# Fitting a nanobody to a Roadblock/LC7 domain

A lone tyrosine sits amid aspartates and glutamates at this binding site on a Roadblock/LC7 domain-containing protein from Flavobacteriaceae. The binder is a nanobody (VHH) of 124 residues. Every structure here, and every gain or loss in binding, is a computed prediction that no measurement has confirmed.

Target sequence: MPKPIDLDALIEDIDVECGFIFDSDGVLEESMYLDLSENFAAMSSMITTMCREIAEDFELGEIDNIILNAQSGLFVVKKVEEDRYLGVVTYDSSKLALIHRRLQSLFQETEA

Starting nanobody: EVQLVESGGGVVQPGGSLRLSCAASGFSLRRYILYWYRQAAGIERELIASISYIGGTDYVDSVKGRFTISRDNSENTMYLQMNSLRAEDTGLYYCTAVSYRYYGSIPEPLGEYWGQGTLVTVSS

Backbone model:
Amino acid sequence: MPKPIDLDALIEDIDVECGFIFDSDGVLEESMYLDLSENFAAMSSMITTMCREIAEDFELGEIDNIILNAQSGLFVVKKVEEDRYLGVVTYDSSKLALIHRRLQSLFQETEA
Amino acid sequence: EVQLVESGGGVVQPGGSLRLSCAASGFSLRRYILYWYRQAAGIERELIASISYIGGTDYVDSVKGRFTISRDNSENTMYLQMNSLRAEDTGLYYCTAVSYRYYGSIPEPLGEYWGQGTLVTVSS
């Protein structure tokens, strides 16, 4: 049984602009504060698939997270369960370490 | 207190310009899709412009190319720049802020706020 994610509480806790949950087929489960969430879920699943192929080719192991660090912000995809991903966007690129540690803490129990 | 307050309305001649502002207090606009509506006498309220959470804009055909919606989340304010004004643009202009959560493609409204309106009169 997949663990419920309280997306509203998560977004507030890490103070990001928006968040969405999607699967490897790009099917959107839930989103907050983001238009065109189905498009972003589809694009994010394509990126995740390409990154997973690269990780396999370089023998890096399973994807834990994907980080896009841009001039004015961050886009972070976190694997939260088998076939279940969380995407978040922030316009504060200095938050990378905080977001990574917080997401790791929140989803540690799903790694077992 | 939570509110939206419009300003910048007035009387202007055809071909003129006005800039409307919509300032939020008591909440942050960054969590909201923002809209401008207008209502002329005897006519239903009409959506004329929208700006998404991430800044995507859309306009009704009658204002496209003449009006520009923008948002400044750091000033907690939305704007409508109105150029090349016409008599048919006369009306009461409202701003609104709406927030949604989506389950798949199904929206669930989280909040909706309306301003009181600012009057724009275009007359020769």

Residues are numbered sequentially along each chain, not by an antibody scheme. The tyrosine is target Y33, and all three binding loops reach it. CDR1 also meets target D15 and E17, CDR2 lies against target L34, D35 and F40, and CDR3 follows the target strand from E29 to M32. Each variant makes one change to the nanobody and is compared with the parent, the best design so far.

## CDR3 along the strand, and CDR1 nearby

Q: What does Y100W, which enlarges an aromatic ring in CDR3, do?

A: It ranks about the same as the parent, which stays in place. Y100 only grazes target M32 and Y33, whereas W100 forms a main-chain hydrogen bond with target Y33. Elsewhere, binder L110 settles against target M32, and binder R31 trades a hydrogen bond to the backbone of target E17 for a salt bridge with target E12. These shifts bring no clear net benefit.

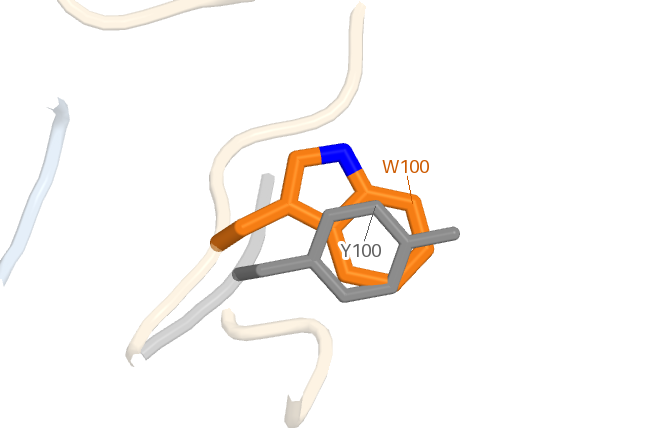
Y100W is shown with the old side chain gray and the new one orange; target residues, blue in close-ups, are too distant to be drawn here. Each close-up shows one of several predicted models, with close polar atoms joined by dashes; the text goes by what most predictions agree on, which may be fewer bonds.

Q: How does Y102Q, an amide in place of a CDR3 ring, fare?

A: It is predicted to bind worse and is dropped. Y102 pairs its backbone with that of target S31, but the variant has no reliable modelled pose. Glutamine could make the same backbone bond, so that contact alone does not explain the loss.

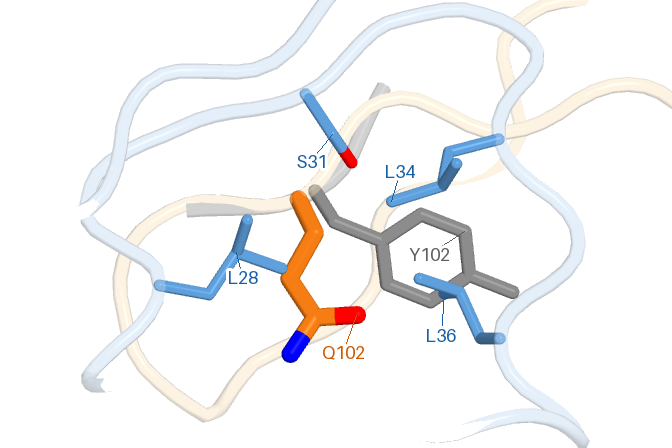
Y102Q is shown with target L28, S31, L34 and L36.

Q: In CDR1, what follows from R30Y?

A: Predicted binding is weaker, so R30 stays. The arginine forms salt bridges with target D15 and E17, which a neutral tyrosine cannot do. Lost charge pairing is a likely cause, although the variant's placement is too uncertain to show what tyrosine does instead.

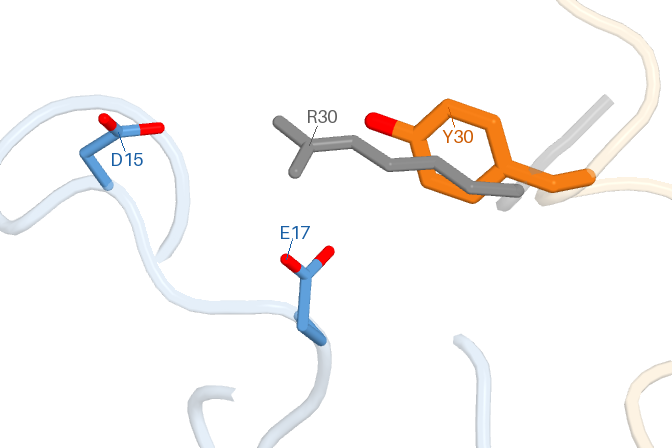
R30Y appears beside target D15 and E17.

Q: Back in CDR3, what is the effect of R101N?

A: The calculation disfavors it, and the parent stands. R101 lies across target E30 and M32 and pairs its charge with that glutamate. No trustworthy pose emerges with asparagine, but a short, polar side chain may cover this stretch of strand poorly.

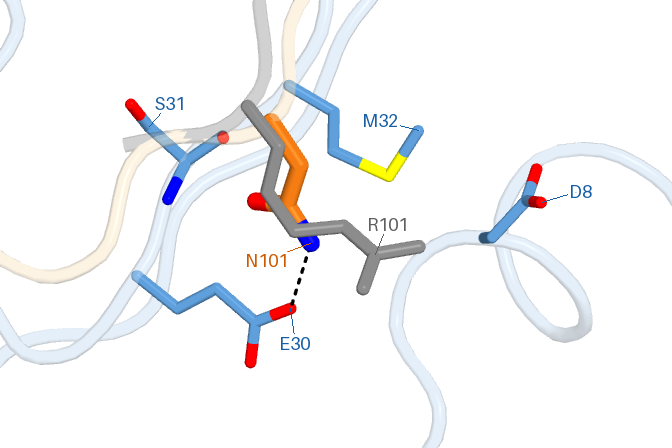
R101N is drawn with target D8, E30, S31 and M32.

Q: What about Y103N, two positions along?

A: This variant ranks worse and is set aside. Y103 rests against target E30, and the smaller asparagine probably offers less surface there. That remains an inference, since the new complex cannot be modelled with confidence.

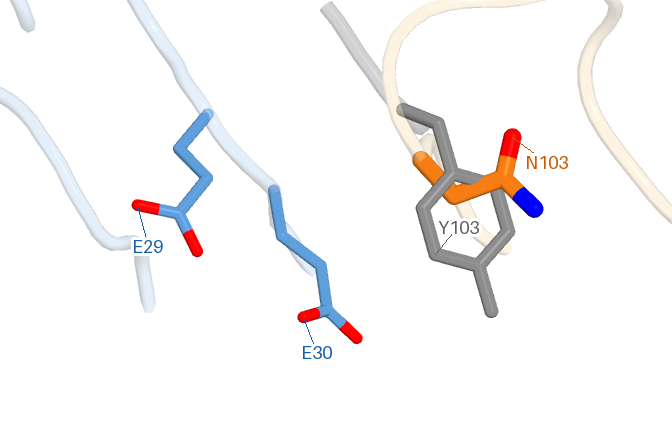
Y103N is shown next to target E29 and E30.

Q: What happens with S99R, which puts a long, charged side chain near the start of CDR3?

A: It is predicted to bind far better and becomes the parent. S99 hardly reaches target Y33. R99 lies against that tyrosine, hydrogen-bonds to it and forms a salt bridge with target D8, so reach and positive charge together probably explain the gain.

Other contacts shift too. Binder R31 gains a salt bridge with target E12 and loses its bond to the backbone of target E17. Binder I54 leaves target F40 to rest on target D35 and bond to it through its own backbone, while binder S52 stops packing against that aspartate.

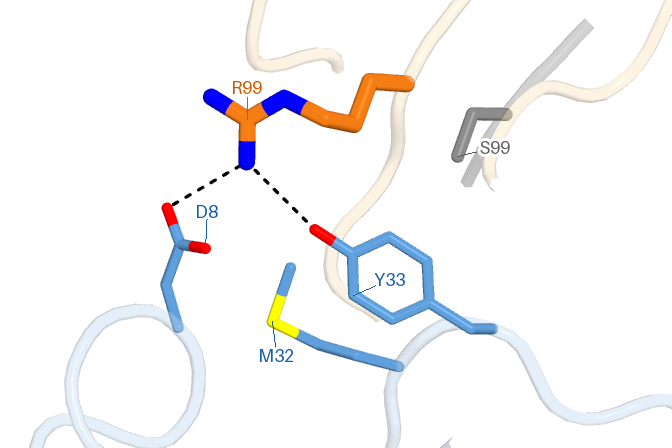
S99R is shown with target D8, M32 and Y33.

## CDR2 on the target loop, and side chains of CDR3

Q: How does G56F, which adds a ring to CDR2, compare?

A: It ranks better and is carried forward with S99R. G56 has no lasting contact with the target, while F56 lies against target D35 and L36. The ring plausibly buries surface that glycine leaves open, and leucine is a natural nonpolar partner for it.

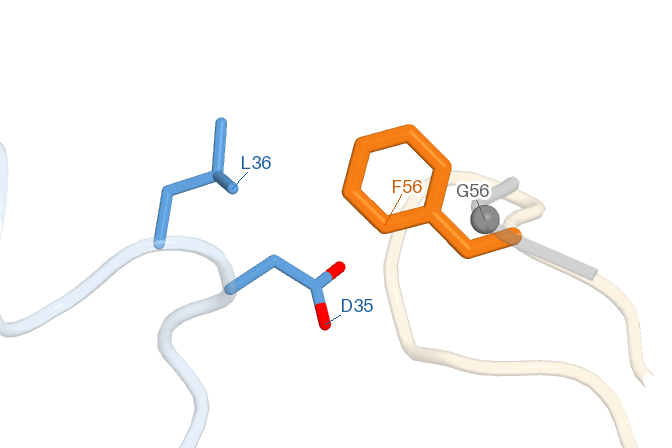
G56F appears with target D35 and L36.

Q: What comes of E112Q, which removes a negative charge late in CDR3?

A: Predicted binding is essentially unchanged, and E112 is kept. Neither side chain holds a steady contact with the target. Although the site is acidic, this charge may be too far away to matter.

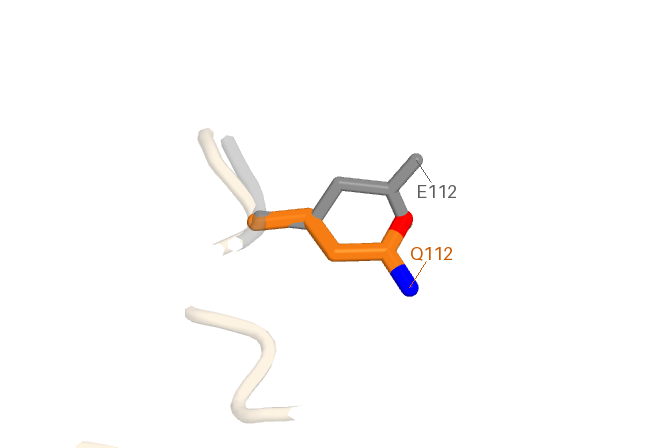
E112Q is shown with no target residue near enough to draw.

Q: What does Y53R do in CDR2?

A: It is disfavored by the calculation and is not kept. Y53 spreads over target Y33, L34 and D35, and its backbone bonds to that aspartate. R53 still touches target Y33, bonds to its backbone and forms a salt bridge with target D35, while binder L110 gains contact with target D8 and M32. However, target D35 loses its hydrogen bonds from binder S52 and I54 and its contact with binder F56. The new charge pair seems not to repay this disturbance.

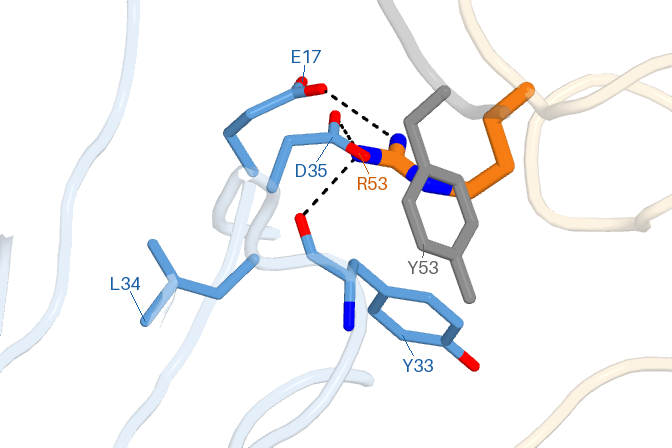
Y53R is drawn among target E17, Y33, L34 and D35.

Q: How does R101I, a branched hydrocarbon in CDR3, fare?

A: It ranks level with the parent, which keeps R101. In this parent the arginine forms salt bridges with target D6 and E30 and lies on target E30 and M32. Isoleucine retains only the methionine contact. Charge therefore looks dispensable here, perhaps because good nonpolar packing can stand in for it.

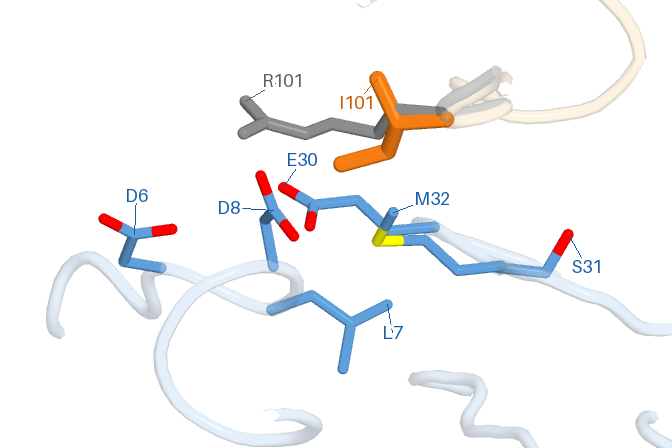
R101I is shown with target D6, L7, D8, E30, S31 and M32.

Q: What is the result of I54F, which exchanges a branched CDR2 side chain for a ring?

A: Predicted binding is stronger, and the parent now carries I54F/G56F/S99R. I54 rests on target D35 and bonds to it through the binder backbone. F54 keeps those contacts and also reaches target L34 and F40. The larger ring appears to fill a hydrophobic patch while leaving the loop's hold on the aspartate intact.

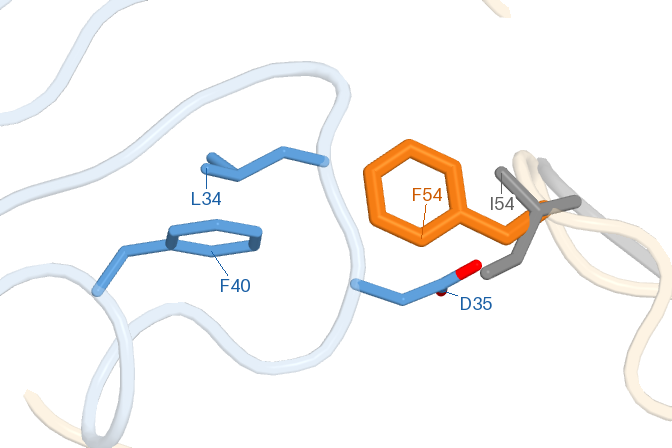
I54F appears beside target L34, D35 and F40.

Q: With phenylalanine now next door, how does Y53R fare?

A: It is predicted to bind far worse, so Y53 remains. Arginine stays against target Y33, bonds to the backbones of target E17 and Y33, and forms a salt bridge with that glutamate. Binder L110 also picks up target M32. Yet the tyrosine's contacts with target L34 and D35 vanish, and binder F54 loses target L34, F40 and its backbone bond to D35. In both parents, Y53 seems to help seat its neighbors.

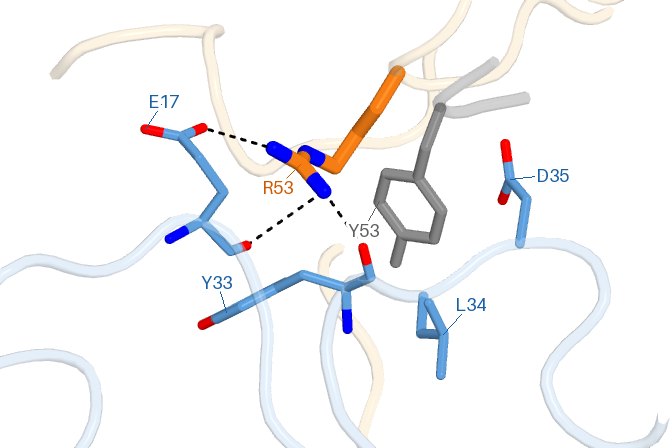
Y53R is shown with target E17, Y33, L34 and D35.

Q: What does E112Q do in this parent?

A: The calculation shows no real preference, and the change is not adopted. As before, neither glutamate nor glutamine engages the target in any steady way.

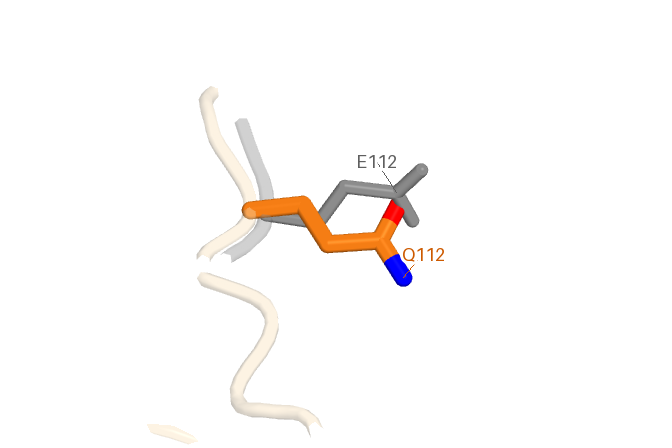
E112Q is drawn without target residues, as none lies close enough.

Q: What follows from R101K, one basic residue for another in CDR3?

A: The variant ranks about the same, leaving the parent as it is. Lysine reproduces arginine's packing against target E30 and M32 and its salt bridge to the glutamate. Its similarly long hydrocarbon stem and charged tip apparently do the same job.

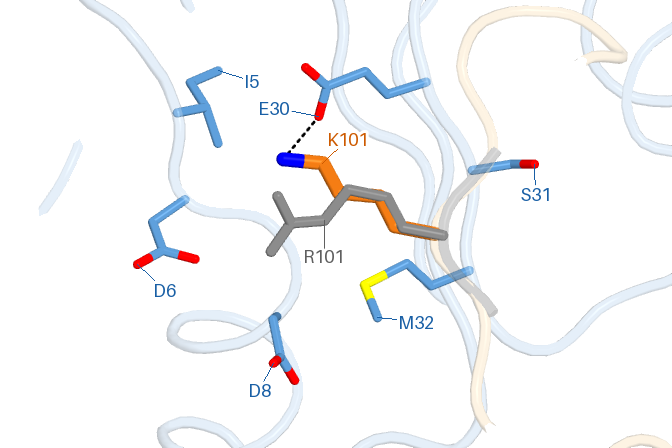
R101K appears with target I5, D6, D8, E30, S31 and M32.

Q: How does F56T, a small polar residue in CDR2, compare?

A: It ranks worse, and F56 is retained. Threonine offers a hydrogen bond to target D35 but gives up the ring's packing against target D35 and L36. Covering this surface seems to be worth more than a polar bond that must compete with water.

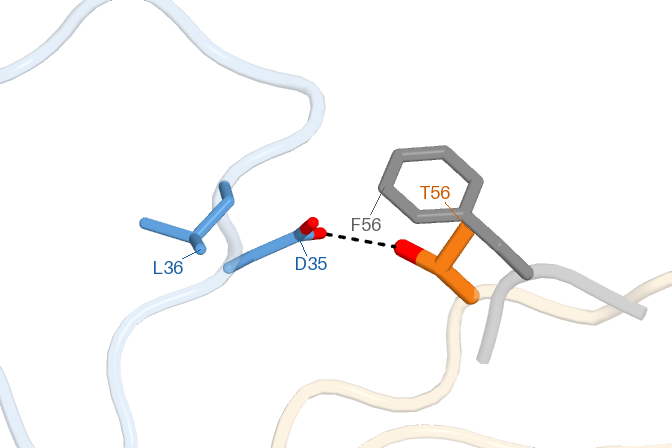
F56T is shown next to target D35 and L36.

Q: And R101S, which shortens a CDR3 side chain?

A: Predicted binding is weaker, so the change is dropped. Serine still touches target M32, but a hydrogen bond replaces arginine's salt bridge and packing at target E30. Arginine, lysine and isoleucine rank alike here, while serine and asparagine fall behind their parents. The pattern suggests that ample hydrocarbon surface matters more than charge.

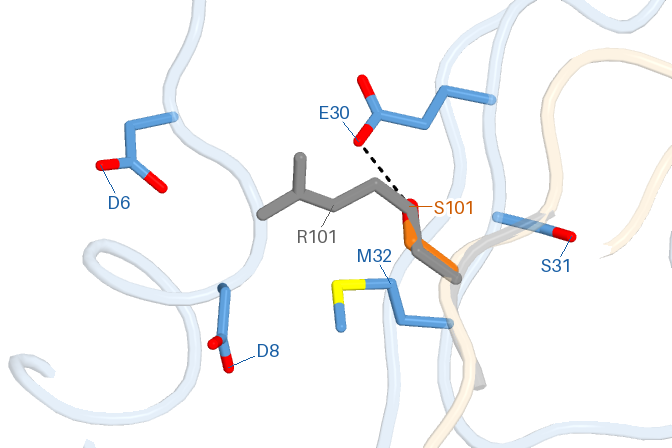
R101S is drawn with target D6, D8, E30, S31 and M32.

## Around target Y33 and its loop

Q: In CDR1, what is the effect of R31L?

A: It ranks far worse, and R31 stays. The arginine forms salt bridges with target E12 and D15, bonds to the backbone of target V16 and leans on target Y33. The variant yields no dependable pose. Leucine can supply neither the charge nor the side-chain hydrogen bond, which probably accounts for the large drop.

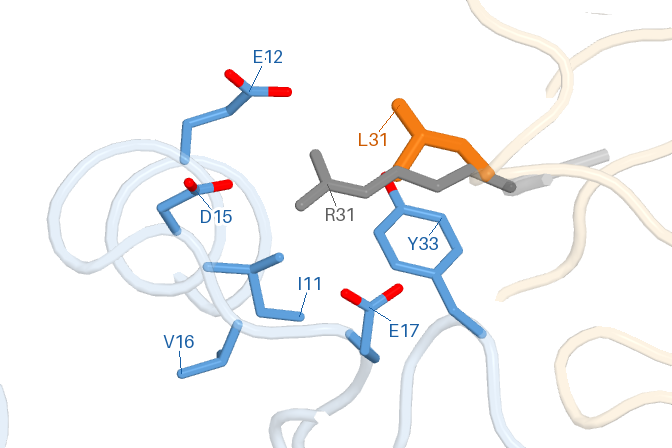
R31L is shown among target I11, E12, D15, V16, E17 and Y33.

Q: What happens with L110Y, a larger side chain in CDR3?

A: It is predicted to bind worse and is discarded. L110 only brushes target D8 and M32, whereas Y110 packs against the methionine and hydrogen-bonds to target D8 and Y33. These contacts do not explain the loss, a reminder that a busier interface need not rank better.

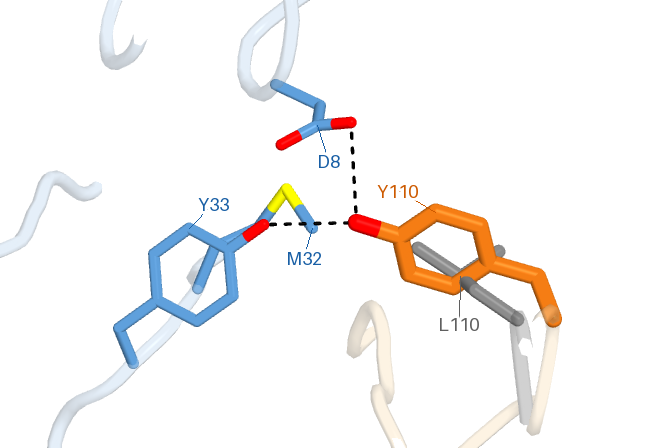
L110Y appears with target D8, M32 and Y33.

Q: What does F56G, which restores the original CDR2 glycine, do?

A: The calculation disfavors it, so F56 remains. Glycine makes only a glancing contact with target D35, where the ring covers target D35 and L36. Binder Y102 gains contact with target L36, but binder Y53 no longer packs against target D35, and binder F54 loses target L34. The ring may therefore support its CDR2 neighbors as well as making contacts of its own.

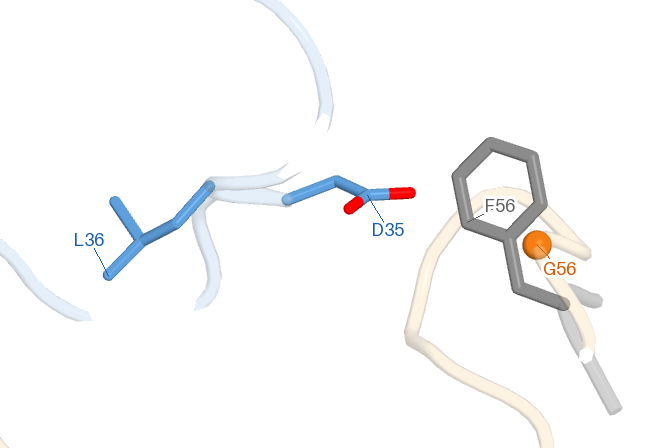
F56G is shown beside target D35 and L36.

## The whole interface

The best design carries I54F/G56F/S99R. It is predicted to bind far better than the starting nanobody, and its interface is modelled with confidence.

Final nanobody: EVQLVESGGGVVQPGGSLRLSCAASGFSLRRYILYWYRQAAGIERELIASISYFGFTDYVDSVKGRFTISRDNSENTMYLQMNSLRAEDTGLYYCTAVRYRYYGSIPEPLGEYWGQGTLVTVSS

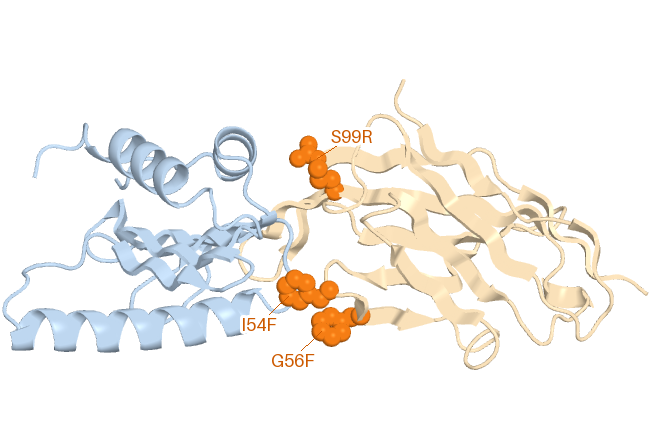
The final complex is shown with the target pale blue, the binder pale orange and the side chains changed by I54F/G56F/S99R as orange spheres.

The predictions favor arginine where the binder faces the acidic residues around target Y33. Binder R31 and R99 each touch that tyrosine while pairing with carboxylates, the first with target E12 and D15 and the second with target D8. Binder R30 adds salt bridges to target D15 and E17. Tyrosine at binder position 30 is disfavored, and leucine at 31 strongly so.

In CDR2, the predictions favor aromatic rings. Binder Y53, F54 and F56 together cover target Y33 through L36 and reach target F40, while binder S52 and the loop's backbone hydrogen-bond to target D35. Arginine at binder position 53 is disfavored despite the nearby acids, as are glycine and threonine at 56.

Along the target strand, the favored design keeps the backbone bonds from binder Y102 and G104 to target S31 and E29. Tyrosines at binder positions 102 and 103 outrank the amides tried there. Position 101 accepts arginine, lysine or isoleucine, but short polar residues rank worse. Tryptophan at 100 and glutamine at 112 make little predicted difference, and leucine at 110 is favored over tyrosine.